Designing an antibody against YaaA

The target is the S4 domain-containing protein YaaA, from the Terrabacteria group: MKITTPYITLQQLLKLEGIVSSGGIVKAFLLEEKVYVNQERETRRGRKLYPGDHVTYDEYDLWIEAEEQHES

The starting antibody Fv, numbered sequentially along each chain: VH: QVQLQESGPGLVKPSETLSVTCTVSGGSKITRFRGYGWIRQPPGKGLEWIGSIIGLEITYYNPSLKSRVTISVDTSKNQFSLKLSSVTAADTAVYYCARLRHAFLDPGSSPVGYYFEHWGQGTLVTVSS VL: DIQMTQSPSTLSASVGDSVTITCRASQSISSLLAWYQQKPGKAPKLLIYKASTLRSGVPSRFSGSGSGTEFTLTISSLQPDDFATYYCQQAYSYVATFGQGTKLEIK

This is the structural model for those sequences.
């Protein structure tokens, strides 16, 4: 996933990828489902994800990348 | 990797109930965080959505089929099922199950619909005397 | 119901060509449109969602565009594996509807 901000939160990623139906259930989702950030289980919806971070869940295998800005 | 597989009777007599079961496997469980759906395709024709279940509770049915359709879930068997009552030859089709990806107008809103992200291989059900 | 209309119904092309398939919605669906590829005897595969977002593993020669009522799928530099039937689907309503399909045949 390419981002234009310095980071996104795990909650933002899960919503943007369509993995969860709403932000309201993300805390319950992270407690009940096994989501990994850099191969460690993560349960914090506010976890900051920077370029180079790796998120895995079920069939999802997602790398956070900085979007390159165009100079022209 | 999630896997979906339909199983059904192959042949159903007119006026009876068509029943197809989808088994979810590949290390994935049926959860209240996901949606599941049924789509059919008559031989040589296009795709027709039958119905979906969201959050294990909320069902949506194609209005043209609504009076004849029931979707149910058995989480203990990791299965969800379709029943279509009072069938005719027009119900002859390949029946697909699917797991949904939620669709949002924006990330801050509730979902408004869905895409069919993972499909089973399909099972043909023929309605014939 | 939101009706989805595809054109053309059949399209003939050669390996290496670029082709465009059009999908129109009977009302605005914002950008909530998917494209599927289906080969004979196989289940459809989701290629593109949100009108232009490629699903992981889909070759970059596939691209989608559009919003509102008119959408296109473009396949550049056709490969033999791309000859299939393509469907659009609106995701703006819980009552999902598909286009009638476009068969892409080898010339």
């Amino acid at each position: 996933m390419k981002i234009t901000t310095p980071y996104i939160t795990l909650q933002q990623l899960l919503k943007l990828e369509g993995i969860v139906s709403s932000g309201g259930i993300v805390k319950a989702f992270l407690l009940e489902e096994k989501v990994y950030v850099n191969q460690e289980r993560e349960t914090r919806r506010g976890r900051k994800l920077y370029p180079g971070d790796h998120v895995t869940y079920d069939e999802y295998d997602l790398w956070i990348e900085a979007e390159e800005q165009h100079e022209s | 990797q999630v896997q979906l597989q339909e199983s059904g009777p192959g042949l159903v007599k007119p006026s009876e109930t068509l029943s197809v079961t989808c088994t979810v496997s590949g290390g994935s469980k049926i959860t209240r965080f996901r949606g599941y759906g049924w789509i059919r395709q008559p031989p040589g024709k296009g795709l027709e959505w039958i119905g979906s279940i969201i959050g294990l509770e909320i069902t949506y049915y194609n209005p043209s089929l609504k009076s004849r359709v029931t979707i149910s879930v058995d989480t203990s068997k990791n299965q969800f099922s379709l029943k279509l009552s009072s069938v005719t030859a027009a119900d002859t089709a390949v029946y697909y199950c699917a797991r949904l990806r939620h669709a949002f107008l924006d990330p801050g809103s509730s979902p408004v619909g869905y895409y069919f992200e993972h499909w089973g291989q399909g099972t043909l059900v023929t309605v014939s005397s | 119901d939101i009706q989805m209309t595809q054109s053309p119904s059949t399209l003939s092309a050669s390996v290496g060509d670029s082709v465009t398939i059009t999908c129109r919605a009977s009302q605005s669906i914002s950008s909530l449109l998917a494209w599927y590829q289906q080969k004979p005897g196989k289940a459809p595969k989701l290629l593109i969602y949100k009108a232009s977002t490629l699903r992981s593993g889909v070759p970059s020669r596939f691209s989608g565009s559009g919003s509102g009522t008119e959408f296109t799928l473009t396949i550049s530099s056709l490969q033999p594996d791309d000859f299939a039937t393509y469907y659009c689907q609106q995701a703006y309503s819980y009552v999902a509807t598909f286009g009638q399909g476009t068969k892409l045949e080898i010339k």

Every structure here, and every verdict on whether a swap helps binding, hurts it or leaves it alone, is computed rather than measured.

1. Problem: Up, down or flat: predicted binding after VH R101I, in CDR-H3? Solution: Flat. A long, positive side chain becomes a branched hydrocarbon. Neither version settles into a reliable position on the target, so there are no contacts to compare. The starting design remains the current lead.

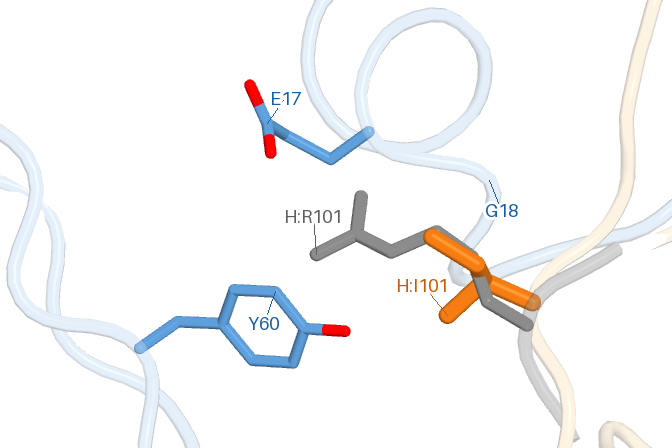
VH R101I near target E17, G18 and Y60, with the old side chain gray, the new one orange and target residues blue. These views use one predicted model apiece and draw its polar contacts as dashes; the text counts only contacts that most of the models share.

2. Problem: Suppose someone swaps in VL K50S, in CDR-L2. Is that an upgrade for binding? Solution: No, a predicted downgrade. Serine gives up lysine's charge and reach, but with the docking uncertain before and after, the loss cannot be traced to a contact. VL K50 stays.

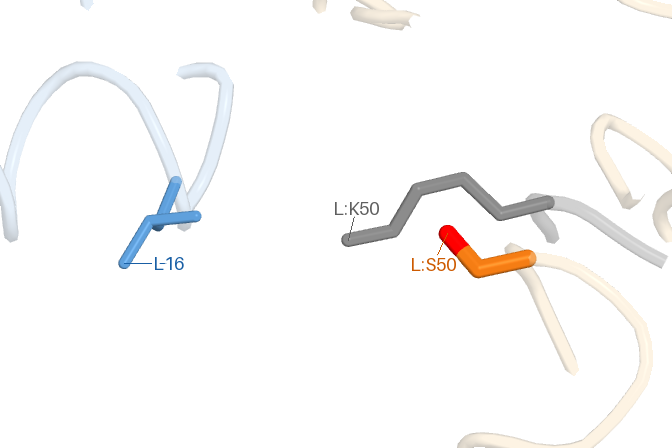
VL K50S near target L16.

3. Problem: Suppose VH R32P is introduced into CDR-H1. What happens to binding? Solution: It is predicted to weaken. Proline removes a positive charge and restricts the backbone, and either could matter. Neither complex is modelled firmly enough to tell, and the swap is dropped.

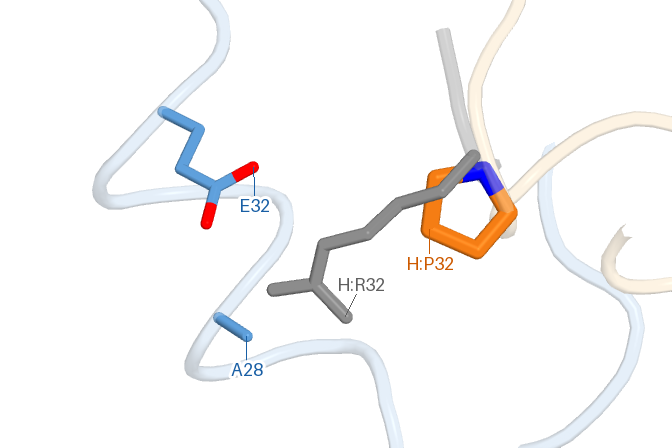
VH R32P near target A28 and E32.

4. Problem: Up, down or flat: computed binding after VH R34Y, in CDR-H1? Solution: Flat. Tyrosine trades the charge for a ring while keeping a group that can hydrogen-bond. The binder's placement is still unresolved, and the current lead keeps its arginine.

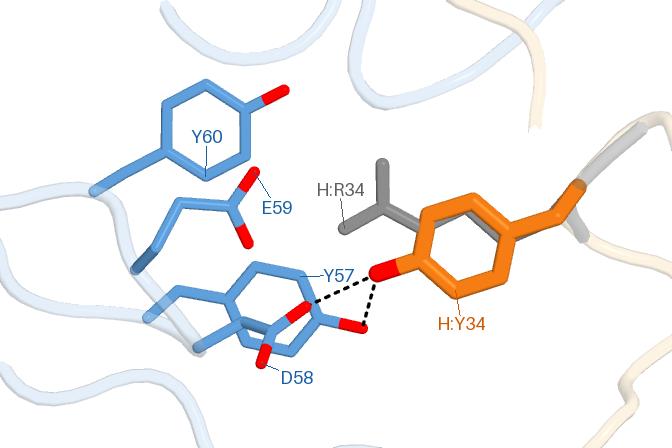
VH R34Y near target Y57, D58, E59 and Y60.

5. Problem: Suppose someone swaps in VH K32 for R32, in CDR-H1. Is that an upgrade? Solution: No, the prediction is more of a wash, and arginine stays. There is no dependable docking to inspect, but lysine holding level where proline falls suggests that a flexible, positive residue suits this position.

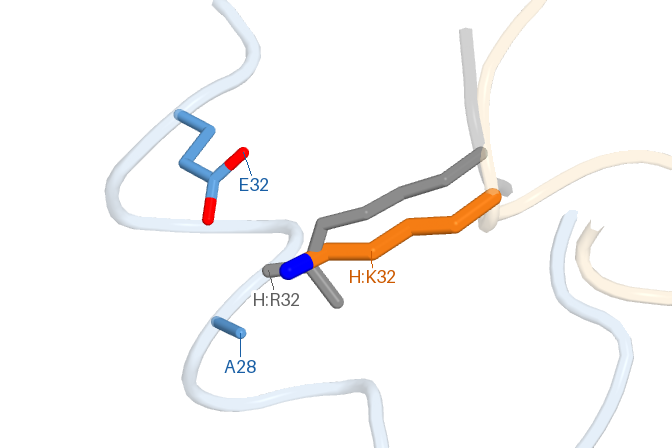
VH R32K near target A28 and E32.

6. Problem: Suppose VH F33L is introduced into CDR-H1. What happens to binding? Solution: It is expected to weaken, so the swap is discarded. Leucine is still hydrophobic, but smaller and without a flat ring. Greasiness alone may not be enough here, though no trustworthy contacts are available to show why.

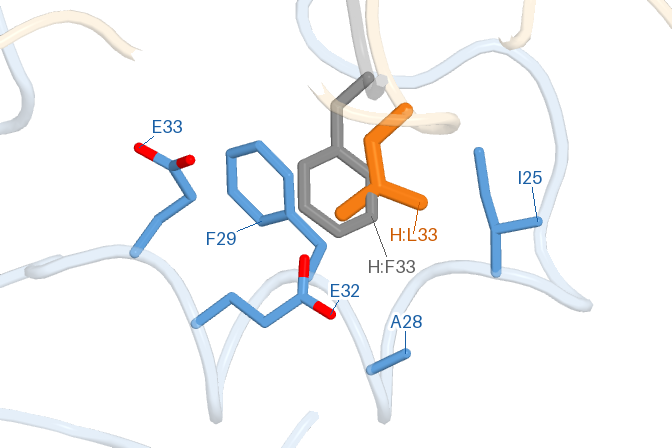
VH F33L near target I25, A28, F29, E32 and E33.

7. Problem: Up, down or flat: modelled binding after VH F33H, at the same CDR-H1 position? Solution: Down. Histidine keeps an aromatic ring, but a smaller, more polar one. The complex remains ill-defined, so it is only an inference that the ring's size or nonpolar surface counts. The current lead is unchanged.

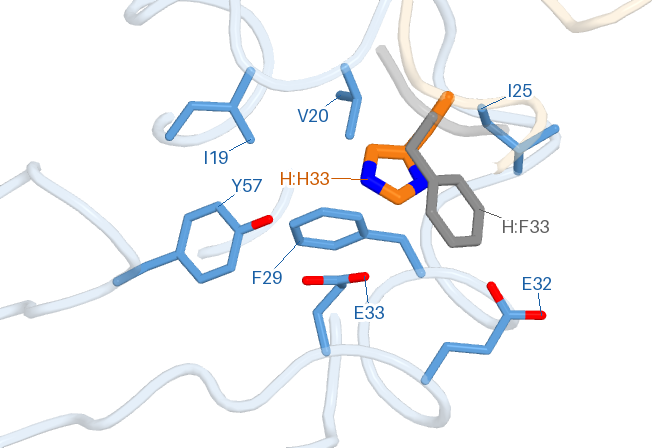
VH F33H near target I19, V20, I25, F29, E32, E33 and Y57.

8. Problem: Suppose someone swaps in VH F33R. Is that an upgrade? Solution: No, a computed downgrade, again without a clear binding arrangement. Arginine offers length and charge in place of the ring. Taken with leucine and histidine, this hints that the position prefers something large, flat and nonpolar. VH F33 stays.

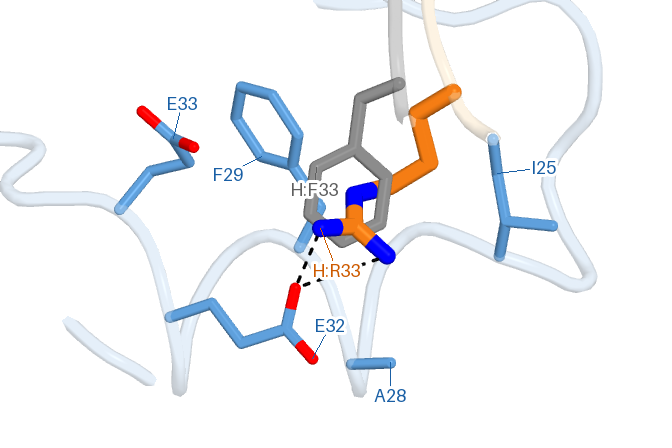
VH F33R near target I25, A28, F29, E32 and E33.

9. Problem: Suppose VH E117D is introduced into CDR-H3. What happens to binding? Solution: Little change is predicted. Unlike the current lead, this variant does dock convincingly. The shorter acid hydrogen-bonds to target Y60 but also sits near target E59, another negative charge. The attraction and repulsion may offset each other, and the swap is not kept.

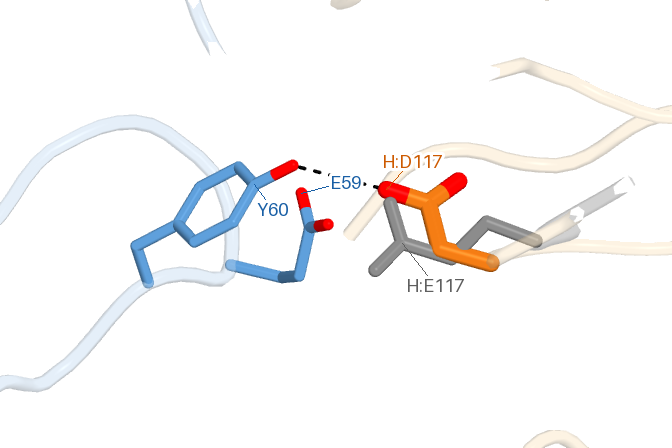
VH E117D near target E59 and Y60.

10. Problem: Up, down or flat: predicted binding after VH E117A, in CDR-H3? Solution: Flat. Alanine removes both the charge and the side chain's ability to hydrogen-bond, and the docking is uncertain. Neither shortening nor removing this acid makes a clear difference, and VH E117 remains.

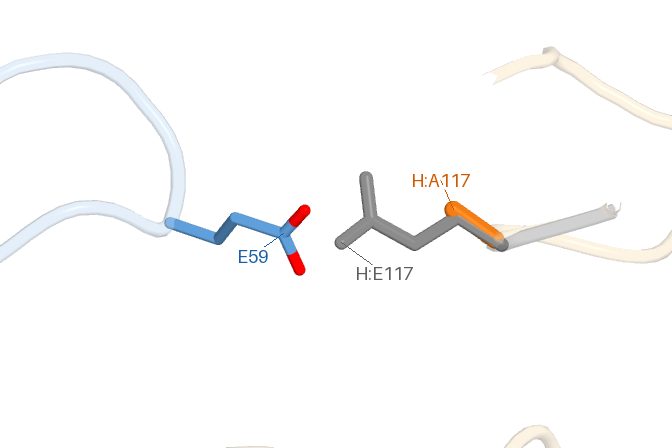
VH E117A near target E59, with the old binder laid onto the new pose.

11. Problem: Suppose someone swaps in VH H118I, in CDR-H3. Is that an upgrade? Solution: No, it is computed to be about even. A polar ring gives way to a hydrophobic branch, with no reliable contacts for either. The current lead keeps histidine.

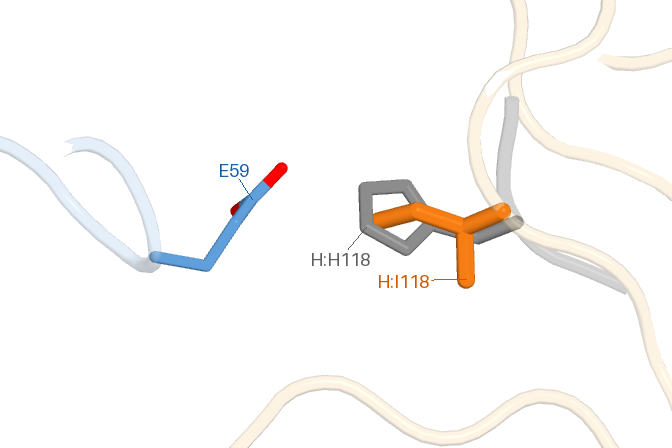
VH H118I near target E59.

12. Problem: Suppose VH R34W is introduced into CDR-H1. What happens to binding? Solution: It is predicted to weaken, and arginine is retained. Tyrosine also loses the charge yet holds level, so tryptophan's bulk or shape is the likelier cause. The models leave the interface too uncertain to confirm this.

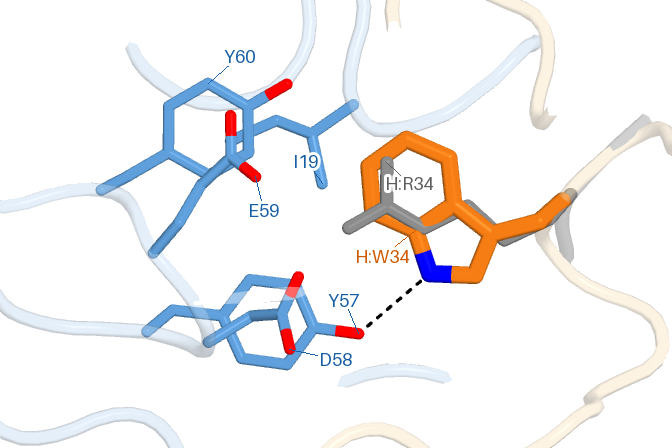
VH R34W near target I19, Y57, D58, E59 and Y60.

13. Problem: Up, down or flat: computed binding after VH P107I, in CDR-H3? Solution: Up. With proline the binder has no settled position, whereas with isoleucine it docks convincingly. VH I107 rests against target Q12 and L16, and its backbone hydrogen-bonds to target K15. A branched hydrocarbon is a natural partner for leucine, and removing proline's ring may also let the loop fit this helix better. This variant becomes the current lead.

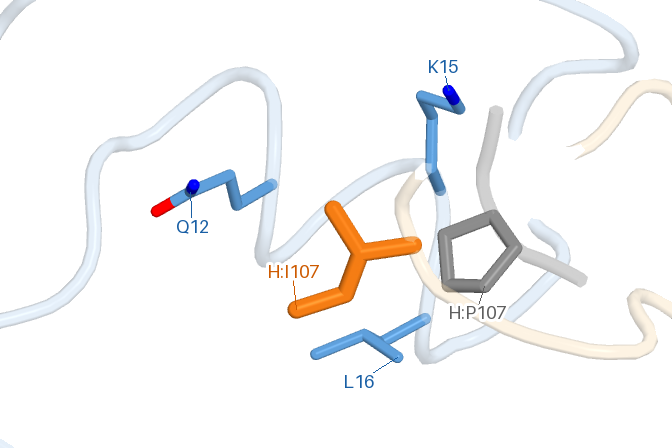
VH P107I near target Q12, K15 and L16.

14. Problem: Suppose someone swaps in VH P111N, in CDR-H3, keeping VH I107. Is that an upgrade? Solution: Yes, a large predicted upgrade. The contacts do not explain it: proline lies against target S21, asparagine only grazes it, and VH E117 stops packing against target Y60. One possibility is that a more flexible backbone lets the rest of the loop sit more comfortably. The current lead now carries both swaps.

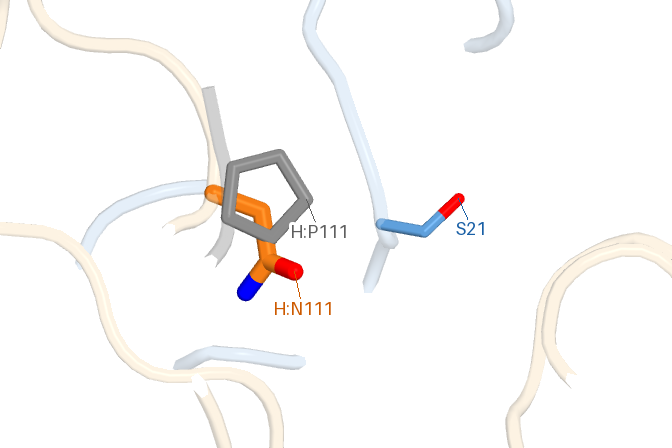
VH P111N near target S21.

15. Problem: Suppose VH R101Q is introduced into CDR-H3 of the current lead. What happens to binding? Solution: It is predicted to weaken sharply. Arginine forms a salt bridge with target E17, hydrogen-bonds to that residue's backbone and lies against target G18 and Y60. Glutamine, shorter and neutral, keeps the backbone bond and the G18 contact but loses the salt bridge and Y60. Elsewhere, VH F33 loses touch with target I25 and VH R34 loses its hydrogen bond to target Y60, while VH N111 moves against target S21. Arginine's charge and reach thus appear to steady the wider interface. VH R101I may look harmless because it is tested in a design with no settled interface to disrupt. VH R101 stays.

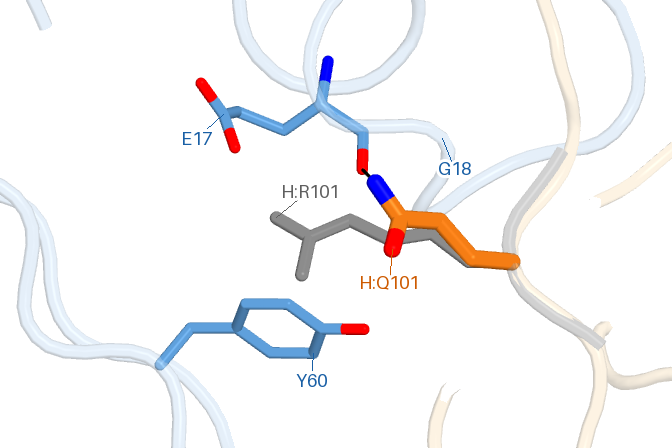
VH R101Q near target E17, G18 and Y60.

16. Problem: Up, down or flat: modelled binding after VH H102F, in CDR-H3? Solution: Up. Both residues make a backbone-to-backbone hydrogen bond with target G18 and pack against target G18, V20 and S21. The partners are the same, but a larger, nonpolar ring plausibly suits this uncharged loop better. Meanwhile VH F104 gains contact with target V20, and the hydrogen bond from VH R34 shifts from target Y60 to Y57, so some of the benefit may be indirect. The swap is kept.

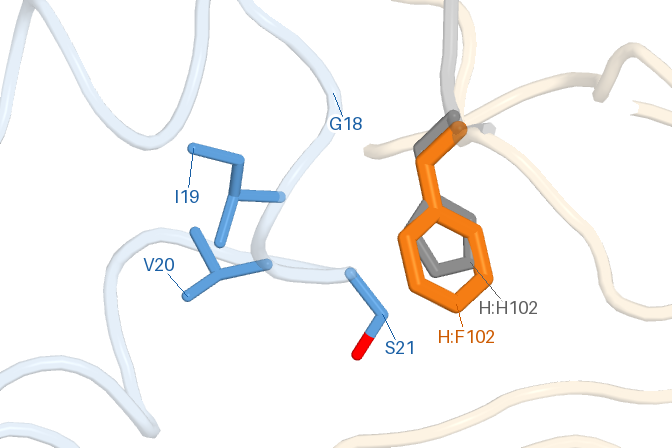
VH H102F near target G18, I19, V20 and S21.

The best design overall combines VH H102F, P107I and P111N. It is predicted to bind far better than the starting design, through a confidently modelled interface: VH: QVQLQESGPGLVKPSETLSVTCTVSGGSKITRFRGYGWIRQPPGKGLEWIGSIIGLEITYYNPSLKSRVTISVDTSKNQFSLKLSSVTAADTAVYYCARLRFAFLDIGSSNVGYYFEHWGQGTLVTVSS VL: DIQMTQSPSTLSASVGDSVTITCRASQSISSLLAWYQQKPGKAPKLLIYKASTLRSGVPSRFSGSGSGTEFTLTISSLQPDDFATYYCQQAYSYVATFGQGTKLEIK

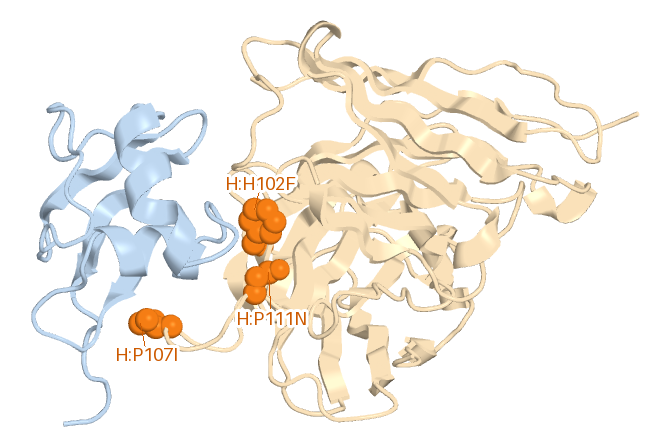
The whole final complex, with the target pale blue, the binder pale orange and the side chains that differ from the start shown as orange spheres.

What does this target want from a binder? The predictions favor an interface carried by CDR-H3 and CDR-H1 of VH, with nonpolar side chains on the target's uncharged surfaces. That means isoleucine at VH 107 against target Q12 and L16, and phenylalanines at VH 102 and 104 along the target loop around V20 and S21. Phenylalanine is also preferred at VH 33, where it covers target I25, A28, F29, E32 and E33. Backbone hydrogen bonds from VH 102 to target G18, and from VH 107 and 109 to target K15, help position CDR-H3.

The models also favor long, positive side chains opposite the target's acids. VH R101 pairs with target E17 and has the strongest support. VH R32 pairs with target E32, VH R34 with target D58, and the untested VH R99 with target D58 and E59. VH H118 hydrogen-bonds to target E59 and VH E117 to target Y60, although VH E117 also lies near the like charge of target E59, and swaps at these two positions change little in the starting design.

The predictions argue against proline at VH 32, 107 and 111, with asparagine much preferred at 111 despite making almost no contact. They also disfavor glutamine at VH 101, tryptophan at VH 34, serine at VL 50, and leucine, histidine or arginine at VH 33. Apart from those at VH 101, 107 and 111, these warnings come from variants with uncertain docking, so their structural causes remain tentative.